# Designing a minibinder against a MarR family regulator

The target is a MarR family winged helix-turn-helix transcriptional regulator from Thermotogaceae.

Target sequence: MNESSILKKFFMVQRLQFQILHKELEKHGIHPGQPPMLMIVANHEGITQNRIAEELNVKPATVAIMLRRMERAGLIRREQDEKDRRLQRVYLTEKGKLYCDFLKQHSQSMETVITKGFTDPEKKQLESFLSRIITNLENHLRGEVND

The binder is a 65-residue, three-helix miniprotein.

Starting sequence: PKSFLFLMMMAFFLVDEYFEEKGIPEPSSERRLDLAERFTFSVSSDATIDELFELAEKFFDEIFN

A model of the two together, with the target as the first chain:
């Protein structure tokens, strides 16, 4: 009793990709409810809480909540700045680095997983169909705005 | 606009934050996924992270009273 619609399939593809990521995280003992800001720390270890708030364009209080959760999960550690003891600098733990590695690998591998067993002509045709869908939606948005 | 992956990761975080803040025992993995999906469907991909925090509290309060 599968209703076959293109939109339903788009949703299912995204949902399944997320579920694959979470199952991999659980195998390594990484709790799935982690905030997505961890990659900002990975790219700029030693970043201050204020800089995180600026990069995410969020309130300092929101950053504090997310940092508390990541610290309790063992994904980050904080160190007081030597020159300004009011500043906290954020670093990844080894567990935090593992989590970020899984995020990167998931992003890189899903293209291959999704198209497993496809021939090169089939991949090209799929890309063409998706591009046409994108164009149709972009045109529709322009029509609604310009009506 | 935020991707579906981003919204689901935020939603999982917000489910857990809500349960911890309210002192509710951690949900099962299946329950967590269900709540996260329902929240994700209820919000705009244009919502800011600050807005997602506010929307999550309202959303889960309506479910749990």
């Amino acid at each position: 009793m599968n209703e076959s619609s293109i939109l339903k399939k788009f949703f299912m593809v995204q949902r399944l990709q997320f579920q694959i990521l979470h199952k991999e995280l659980e195998k390594h003992g990484i709790h799935p409810g982690q905030p997505p800001m961890l990659m900002i720390v990975a790219n700029h270890e030693g970043i201050t809480q204020n800089r995180i708030a600026e990069e995410l364009n969020v309130k300092p209080a929101t950053v504090a909540i997310m940092l508390r959760r990541m610290e309790r999960a063992g994904l980050i550690r904080r160190e007081q700045d030597e020159k300004d003891r009011r500043l906290q600098r954020v670093y990844l733990t080894e567990k935090g680095k593992l989590y970020c590695d899984f995020l990167k690998q998931h992003s890189q591998s899903m293209e291959t997983v999704i198209t497993k067993g496809f021939t090169d002509p089939e991949k090209k045709q799929l890309e063409s169909f998706l591009s046409r869908i994108i164009t149709n939606l972009e045109n529709h948005l322009r029509g609604e705005v310009n009506d | 606009p935020k991707s579906f992956l981003f919204l689901m990761m935020m939603a999982f975080f917000l489910v857990d934050e809500y349960f911890e803040e309210k002192g509710i025992p951690e949900p099962s993995s299946e329950r967590r996924l269900d709540l996260a999906e329902r929240f994700t469907f209820s919000v705009s991909s244009d919502a800011t992270i600050d807005e997602l925090f506010e929307l999550a509290e309202k959303f889960f309060d309506e479910i749990f009273n």

The site on the target spans a helix bearing Arg15 and Phe18, the stretch from His31 to Pro36, and the region from Leu56 to Arg72, with Tyr99 and Leu103 alongside. Every structure and binding outcome described here is a computational prediction, with no measurement behind it.

Each variant changes the reference, meaning the top-ranked binder up to that point.

## M9E

Problem: What happens when glutamate replaces methionine in the binder's first helix?

Solution: Predicted affinity increases. Met9 lies against the target's Pro36 and Leu103, whereas Glu9 touches its Phe18 and hydrogen-bonds to its Tyr99. A polar partner for the tyrosine hydroxyl seems more valuable here than the old hydrophobic contacts. M9E is carried forward.

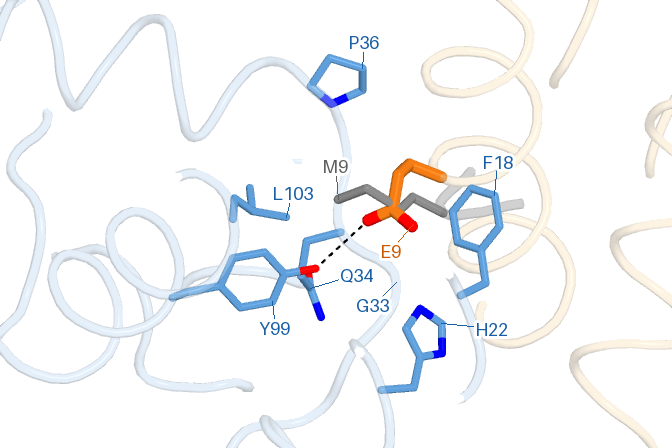
M9E, with the old side chain gray, the new one orange, and target residues including Pro36, Tyr99 and Leu103 blue. Throughout, dashed lines are the polar contacts of just the one model drawn; some don't hold up in repeat predictions, and the text doesn't count them.

## M10P

Problem: How does the binder respond to proline one position further along?

Solution: The change is predicted to be very harmful. Met10 covers the target's Pro35 and Pro36, while Pro10 makes no lasting contact, and the binder's Glu9 loses its bond to target Tyr99. Proline lacks a backbone amide hydrogen, so it may also distort the helix.

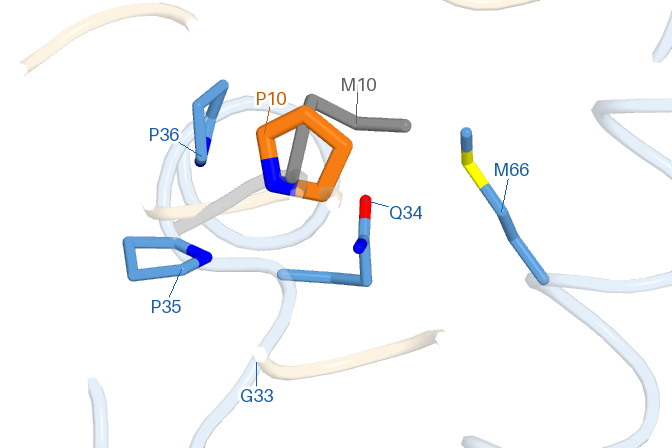
M10P beside target Pro35, Pro36 and Met66.

## E17M and D50V

Problem: What follows from making an acidic residue hydrophobic in both the first and third helices?

Solution: The variant ranks far worse. Met17 still touches target Arg69 but cannot form Glu17's salt bridge. Val50 keeps contact with target Val58 but gives up Asp50's hydrogen bonds to target Thr62 and the Lys59 backbone. Either loss could be responsible.

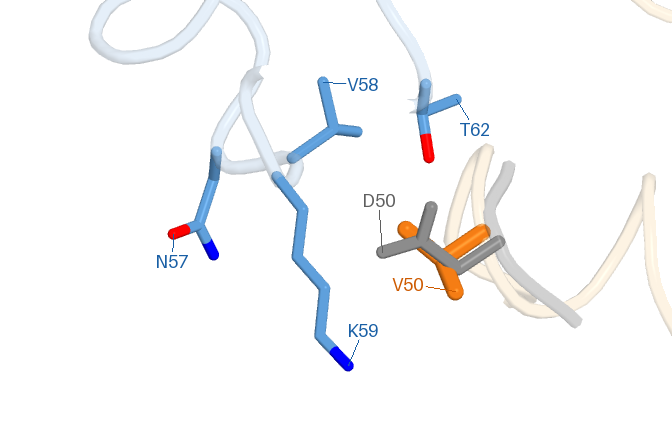
D50V near target Val58, Lys59 and Thr62.

## F13D and R32M

Problem: How does aspartate in the first helix fare together with methionine in the second?

Solution: Predicted affinity decreases. Phe13 rests against the target's Pro35, Ile65, Met66 and Arg69. Asp13 trades the hydrophobic contacts for a hydrogen bond to target Gln34 and a salt bridge to Arg69. Met32 loses Arg32's bond to the target's Pro32 backbone. The new polar links apparently fail to cover the combined losses.

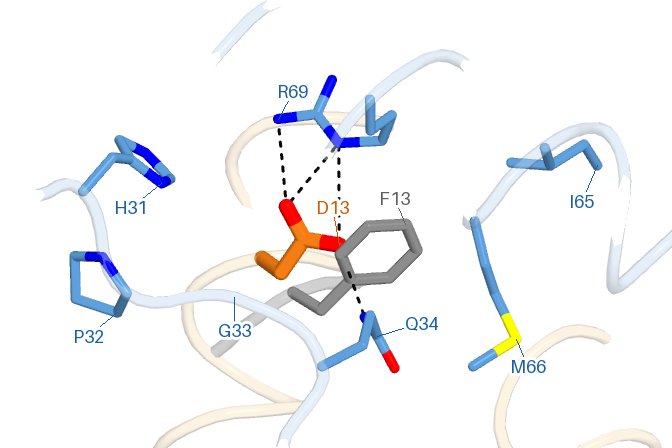
F13D with target Gln34, Ile65, Met66 and Arg69.

## E9L and D50W

Problem: What do leucine in the first helix and tryptophan in the third do together?

Solution: The pair ranks far worse, and the binder cannot be placed reliably, so its new contacts are unknown. Neither side chain can reproduce the carboxylate hydrogen bonds of Glu9 to target Tyr99, or of Asp50 to target Lys59 and Thr62. That is a plausible cause, though the two effects cannot be separated.

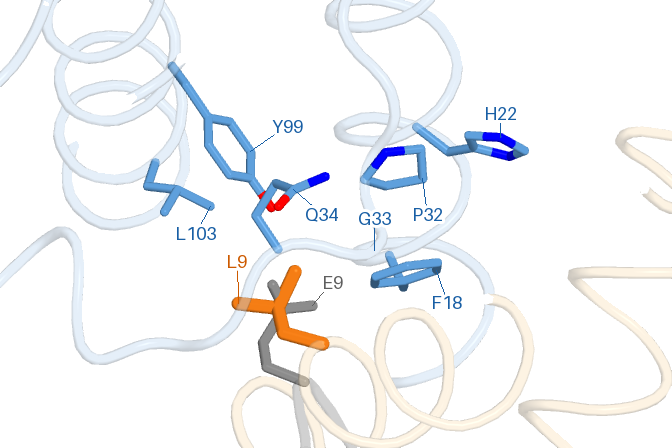
E9L amid target Phe18, His22 and Tyr99.

## F13I and D16I

Problem: What is the effect of isoleucines on neighbouring turns of the first helix?

Solution: Predicted affinity falls sharply. Ile13 touches only target Gln34, abandoning Phe13's broad hydrophobic patch. Ile16 meets target Arg69 but loses Asp16's hydrogen bond to target His31. The binder's Glu9 and Met10 also lose partners, suggesting that the helix sits differently.

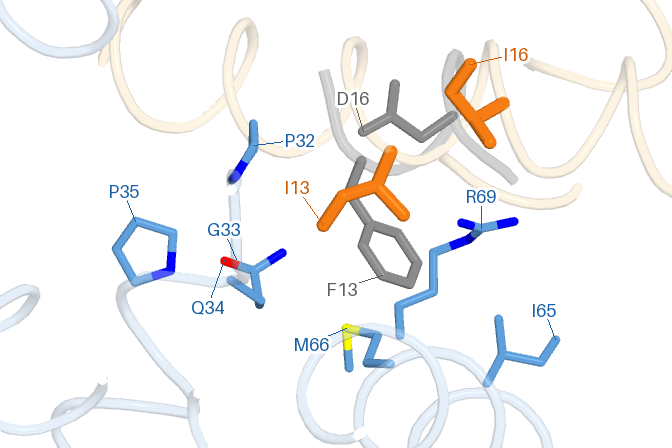
F13I and D16I near target Gln34, Pro35 and Arg69.

## F4L and E37F

Problem: What comes of removing a ring from the first helix and adding one to the second?

Solution: Together the changes are predicted to be helpful. Leu4 keeps Phe4's contacts with target Gln14 and Phe18. Phe37 gives up Glu37's salt bridge to target Arg15 but lies against that residue, Phe11 and Gln14. This wider coverage may explain the gain, although neither change is tested alone. Both enter the reference.

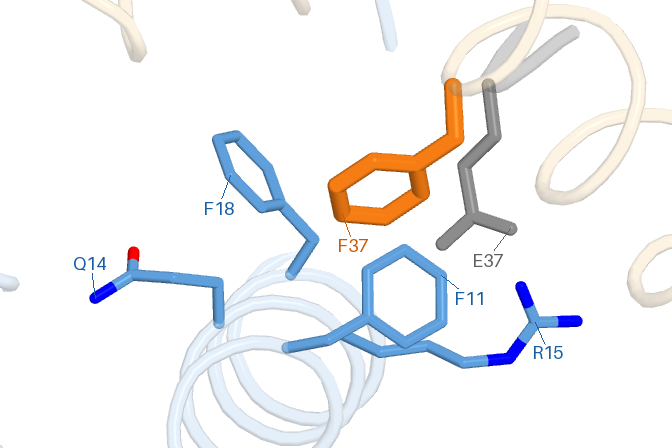
E37F beside target Phe11, Gln14 and Arg15.

## F13I

Problem: How does isoleucine at binder position 13 fare by itself?

Solution: It ranks far worse. Ile13 touches the target's Gln34 and Pro35 but, unlike Phe13, misses its Met66 and Arg69. The binder's Glu9 also loses a hydrogen bond it makes to target His22 in the reference. Being hydrophobic is evidently insufficient, and the ring's reach and flat shape probably matter.

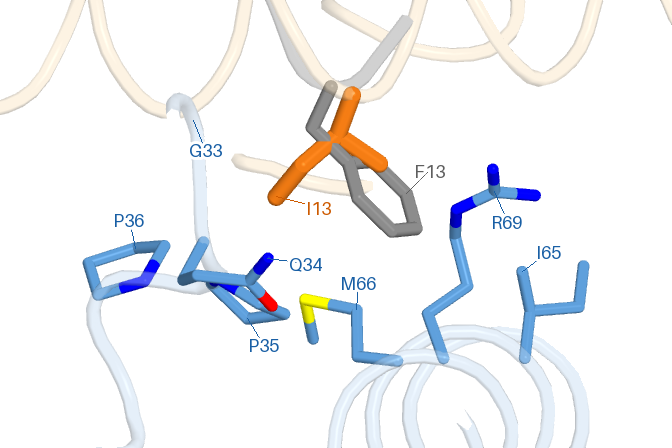
F13I among target Gln34, Pro35, Met66 and Arg69.

## M10W and S29K

Problem: What happens with tryptophan in the first helix and lysine in the second?

Solution: The combination is predicted to be very harmful. Trp10 keeps Met10's contacts with target Pro35 and Pro36 and adds Met66. Lys29 forms a salt bridge to target Glu26, which Ser29 only grazes. These gains do not explain the result, though crowding is possible, since the binder's Ile49 loses touch with target Met66.

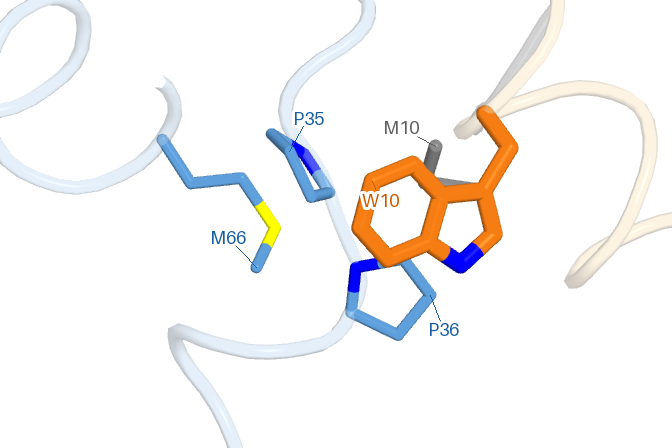
M10W against target Pro35, Pro36 and Met66.

## E17Y and I49Y

Problem: What do tyrosines in the first and third helices do to the ranking?

Solution: The variant ranks far better. Tyr17 exchanges Glu17's salt bridge for contact with target Ile65 and Arg69. Tyr49 keeps Ile49's contacts with target Leu56, Val58 and Met66, reaches Pro36, and hydrogen-bonds to the Met37 backbone. A ring tipped with a hydroxyl plausibly suits this hydrophobic pocket with its backbone partner. The credit cannot be divided, and both changes are kept.

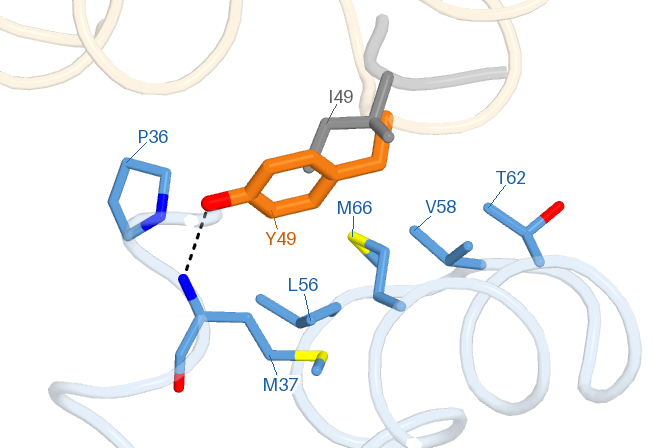
I49Y with target Pro36, Met37, Leu56, Val58 and Met66.

## D16S and F37A

Problem: What results from shrinking a side chain in each of the first two helices?

Solution: A large decrease in affinity is predicted. Ser16 merely brushes target Arg69 and lacks Asp16's bond to target His31. Ala37 no longer reaches the target's Gln14, Arg15 and Phe18, which Phe37 covers in the reference. Both replacements look too short, and either could drive the decline.

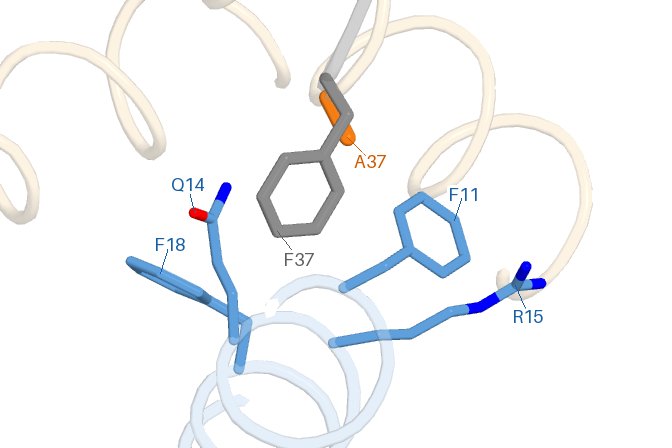
F37A facing target Gln14, Arg15 and Phe18.

## L5M

Problem: How does methionine compare with leucine near the start of the first helix?

Solution: The change is predicted to be harmless, ranking about level with the reference. Met5 retains Leu5's contacts with target Phe18 and His106 and swaps target Leu103 for Leu21. Similarly sized hydrophobic side chains seem interchangeable here. With no clear gain, Leu5 stays.

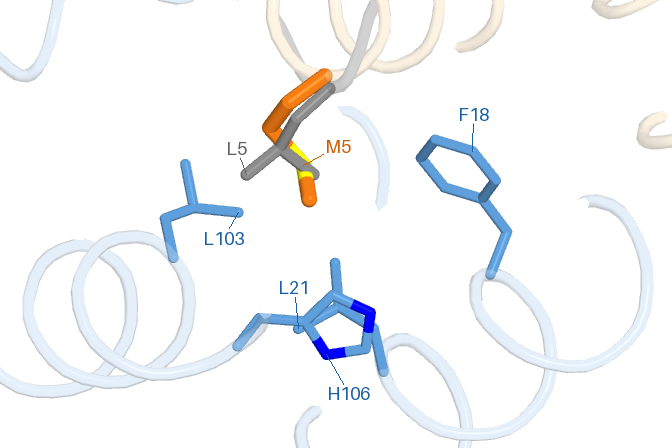
L5M among target Phe18, Leu21, Leu103 and His106.

## Y17D and L33R

Problem: What is the outcome of adding an acid to the first helix and a base to the second?

Solution: Predicted affinity drops steeply. Asp17 forms a salt bridge to target Arg69 but loses Tyr17's contact with target Ile65. Leu33 rests against target Arg15 and Gln19, and Arg33 keeps the latter while bringing positive charge close to Arg15. Repulsion and lost ring contact may both contribute.

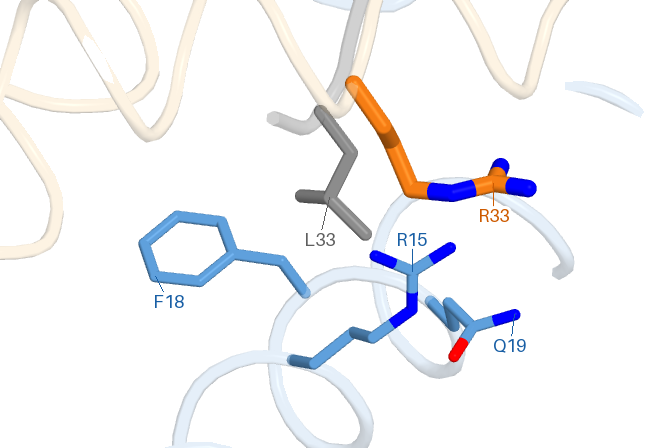
L33R next to target Arg15 and Gln19.

## L5M and R32W

Problem: How does methionine at binder position 5 fare alongside tryptophan in the second helix?

Solution: This variant ranks worse. Met5 touches target Leu103 and His106 but loses Phe18. Trp32 lies against the target's His22, Pro32 and Gly33 without Arg32's backbone hydrogen bond. Bonds from the binder's Asp16 and Tyr49 to the target also disappear. Since L5M alone is neutral, R32W is the likelier cause.

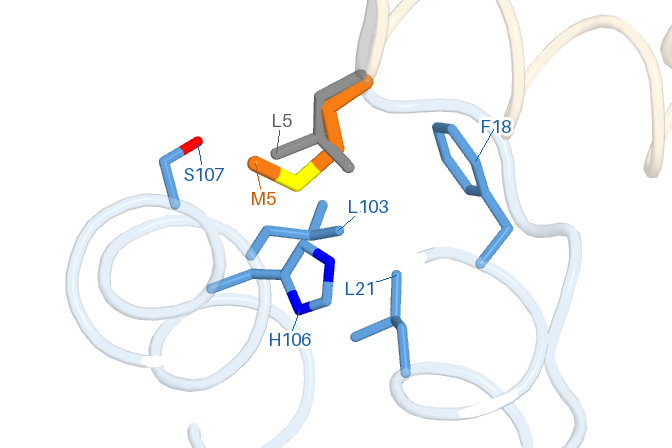
L5M near target Phe18, Leu103 and His106.

## E9Q and Y49N

Problem: What happens when amide side chains enter the first and third helices?

Solution: The pair is predicted to be very harmful. Glu9 hydrogen-bonds to the target's His22, Tyr99 and Gly33 backbone, whereas Gln9 only touches its Pro36. Asn49 bonds to the target's Leu56 backbone and touches Val58, but loses Tyr49's links to Pro36, Met37 and Met66. A disrupted polar network and an underfilled pocket are both plausible causes.

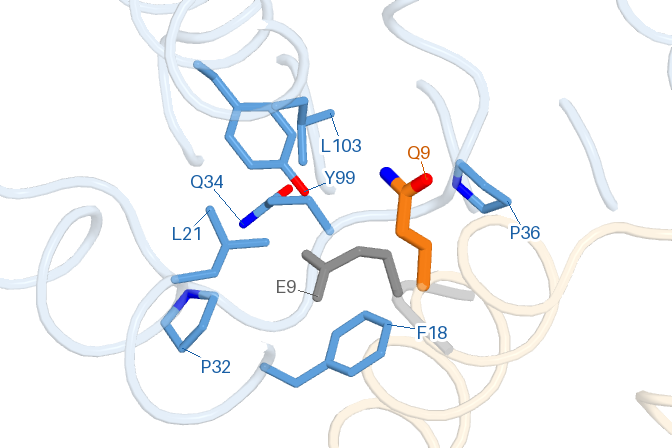
E9Q with target Pro36, Tyr99 and Leu103.

## E9Y

Problem: How does tyrosine alone perform at binder position 9?

Solution: Predicted affinity decreases greatly. Tyr9 contacts the target's Phe18, Leu21, Pro36 and Leu103 but makes none of Glu9's hydrogen bonds. The binder's Leu5 also loses target Leu103 and His106. As the comparison with methionine suggests, this spot seems to reward a carboxylate more than hydrophobic bulk.

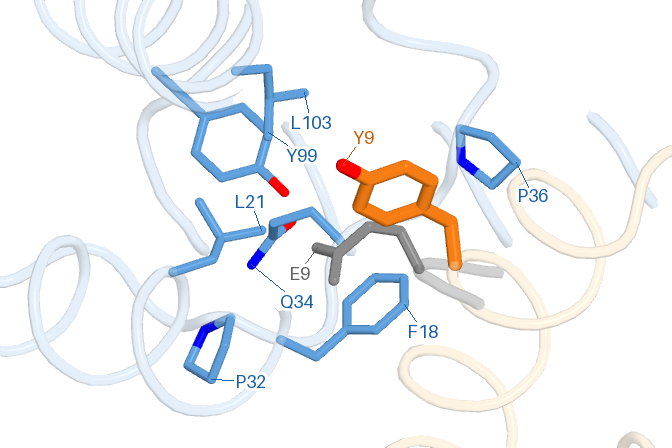
E9Y amid target Phe18, Leu21, Pro36 and Tyr99.

## F13Q

Problem: What does glutamine do at binder position 13?

Solution: It ranks far worse. Gln13 keeps Phe13's contacts with target Pro35, Met66 and Arg69 and loses Gln34, so the local contacts explain little. A flexible amide probably covers this surface less well than a ring. The binder's Leu5 and Met10 also lose contacts.

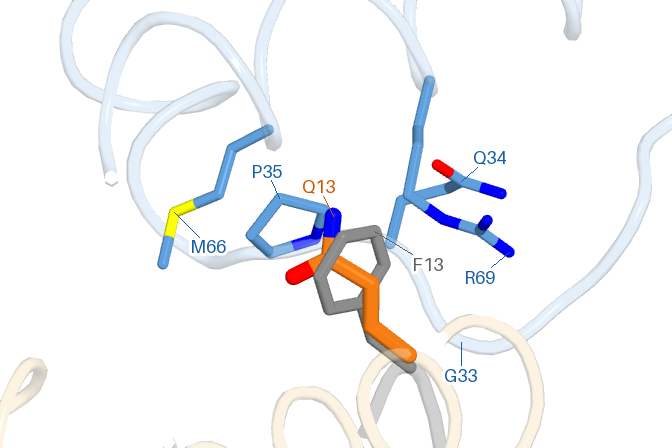
F13Q beside target Gln34, Pro35, Met66 and Arg69.

## The resulting design

The best design overall carries F4L, M9E, E17Y, E37F and I49Y. It ranks far better than the start, and its interface is predicted with confidence.

Final sequence: PKSLLFLMEMAFFLVDYYFEEKGIPEPSSERRLDLAFRFTFSVSSDATYDELFELAEKFFDEIFN

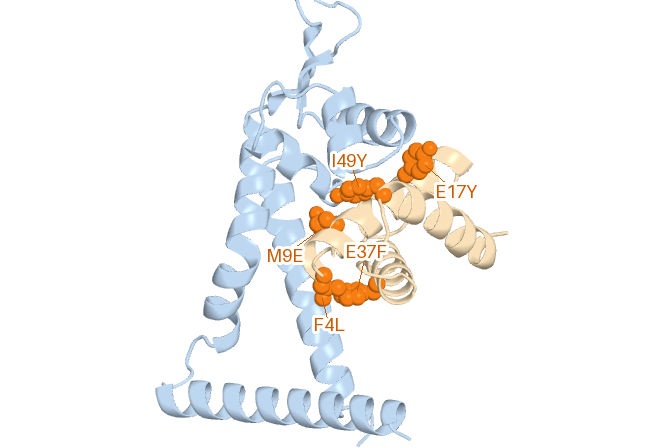
The whole final complex, with the target pale blue, the binder pale orange, and side chains that differ from the start as orange spheres.

## What this target wants from a binder

The clearest preferences in the predictions lie in the binder's first helix. They favor glutamate at position 9, bonding to the target's His22, Tyr99 and Gly33 backbone, and phenylalanine at 13, spanning its Pro35, Met66 and Arg69. Methionine at 10 beats proline over target Pro35 and Pro36, while position 5 accepts leucine or methionine.

Paired changes give less certain support to tyrosine at 17 against target Ile65 and Arg69, phenylalanine at 37 against target Arg15 and Phe18, and tyrosine at 49 in the pocket by target Met37. They also favor keeping the hydrogen bonds of the binder's Asp16, Arg32 and Asp50.

The predictions argue against proline within the first helix, hydrophobic replacements for Glu9, loss of the Phe13 ring and, more tentatively, positive charge beside target Arg15. An added salt bridge or extra bulk does not reliably raise predicted affinity.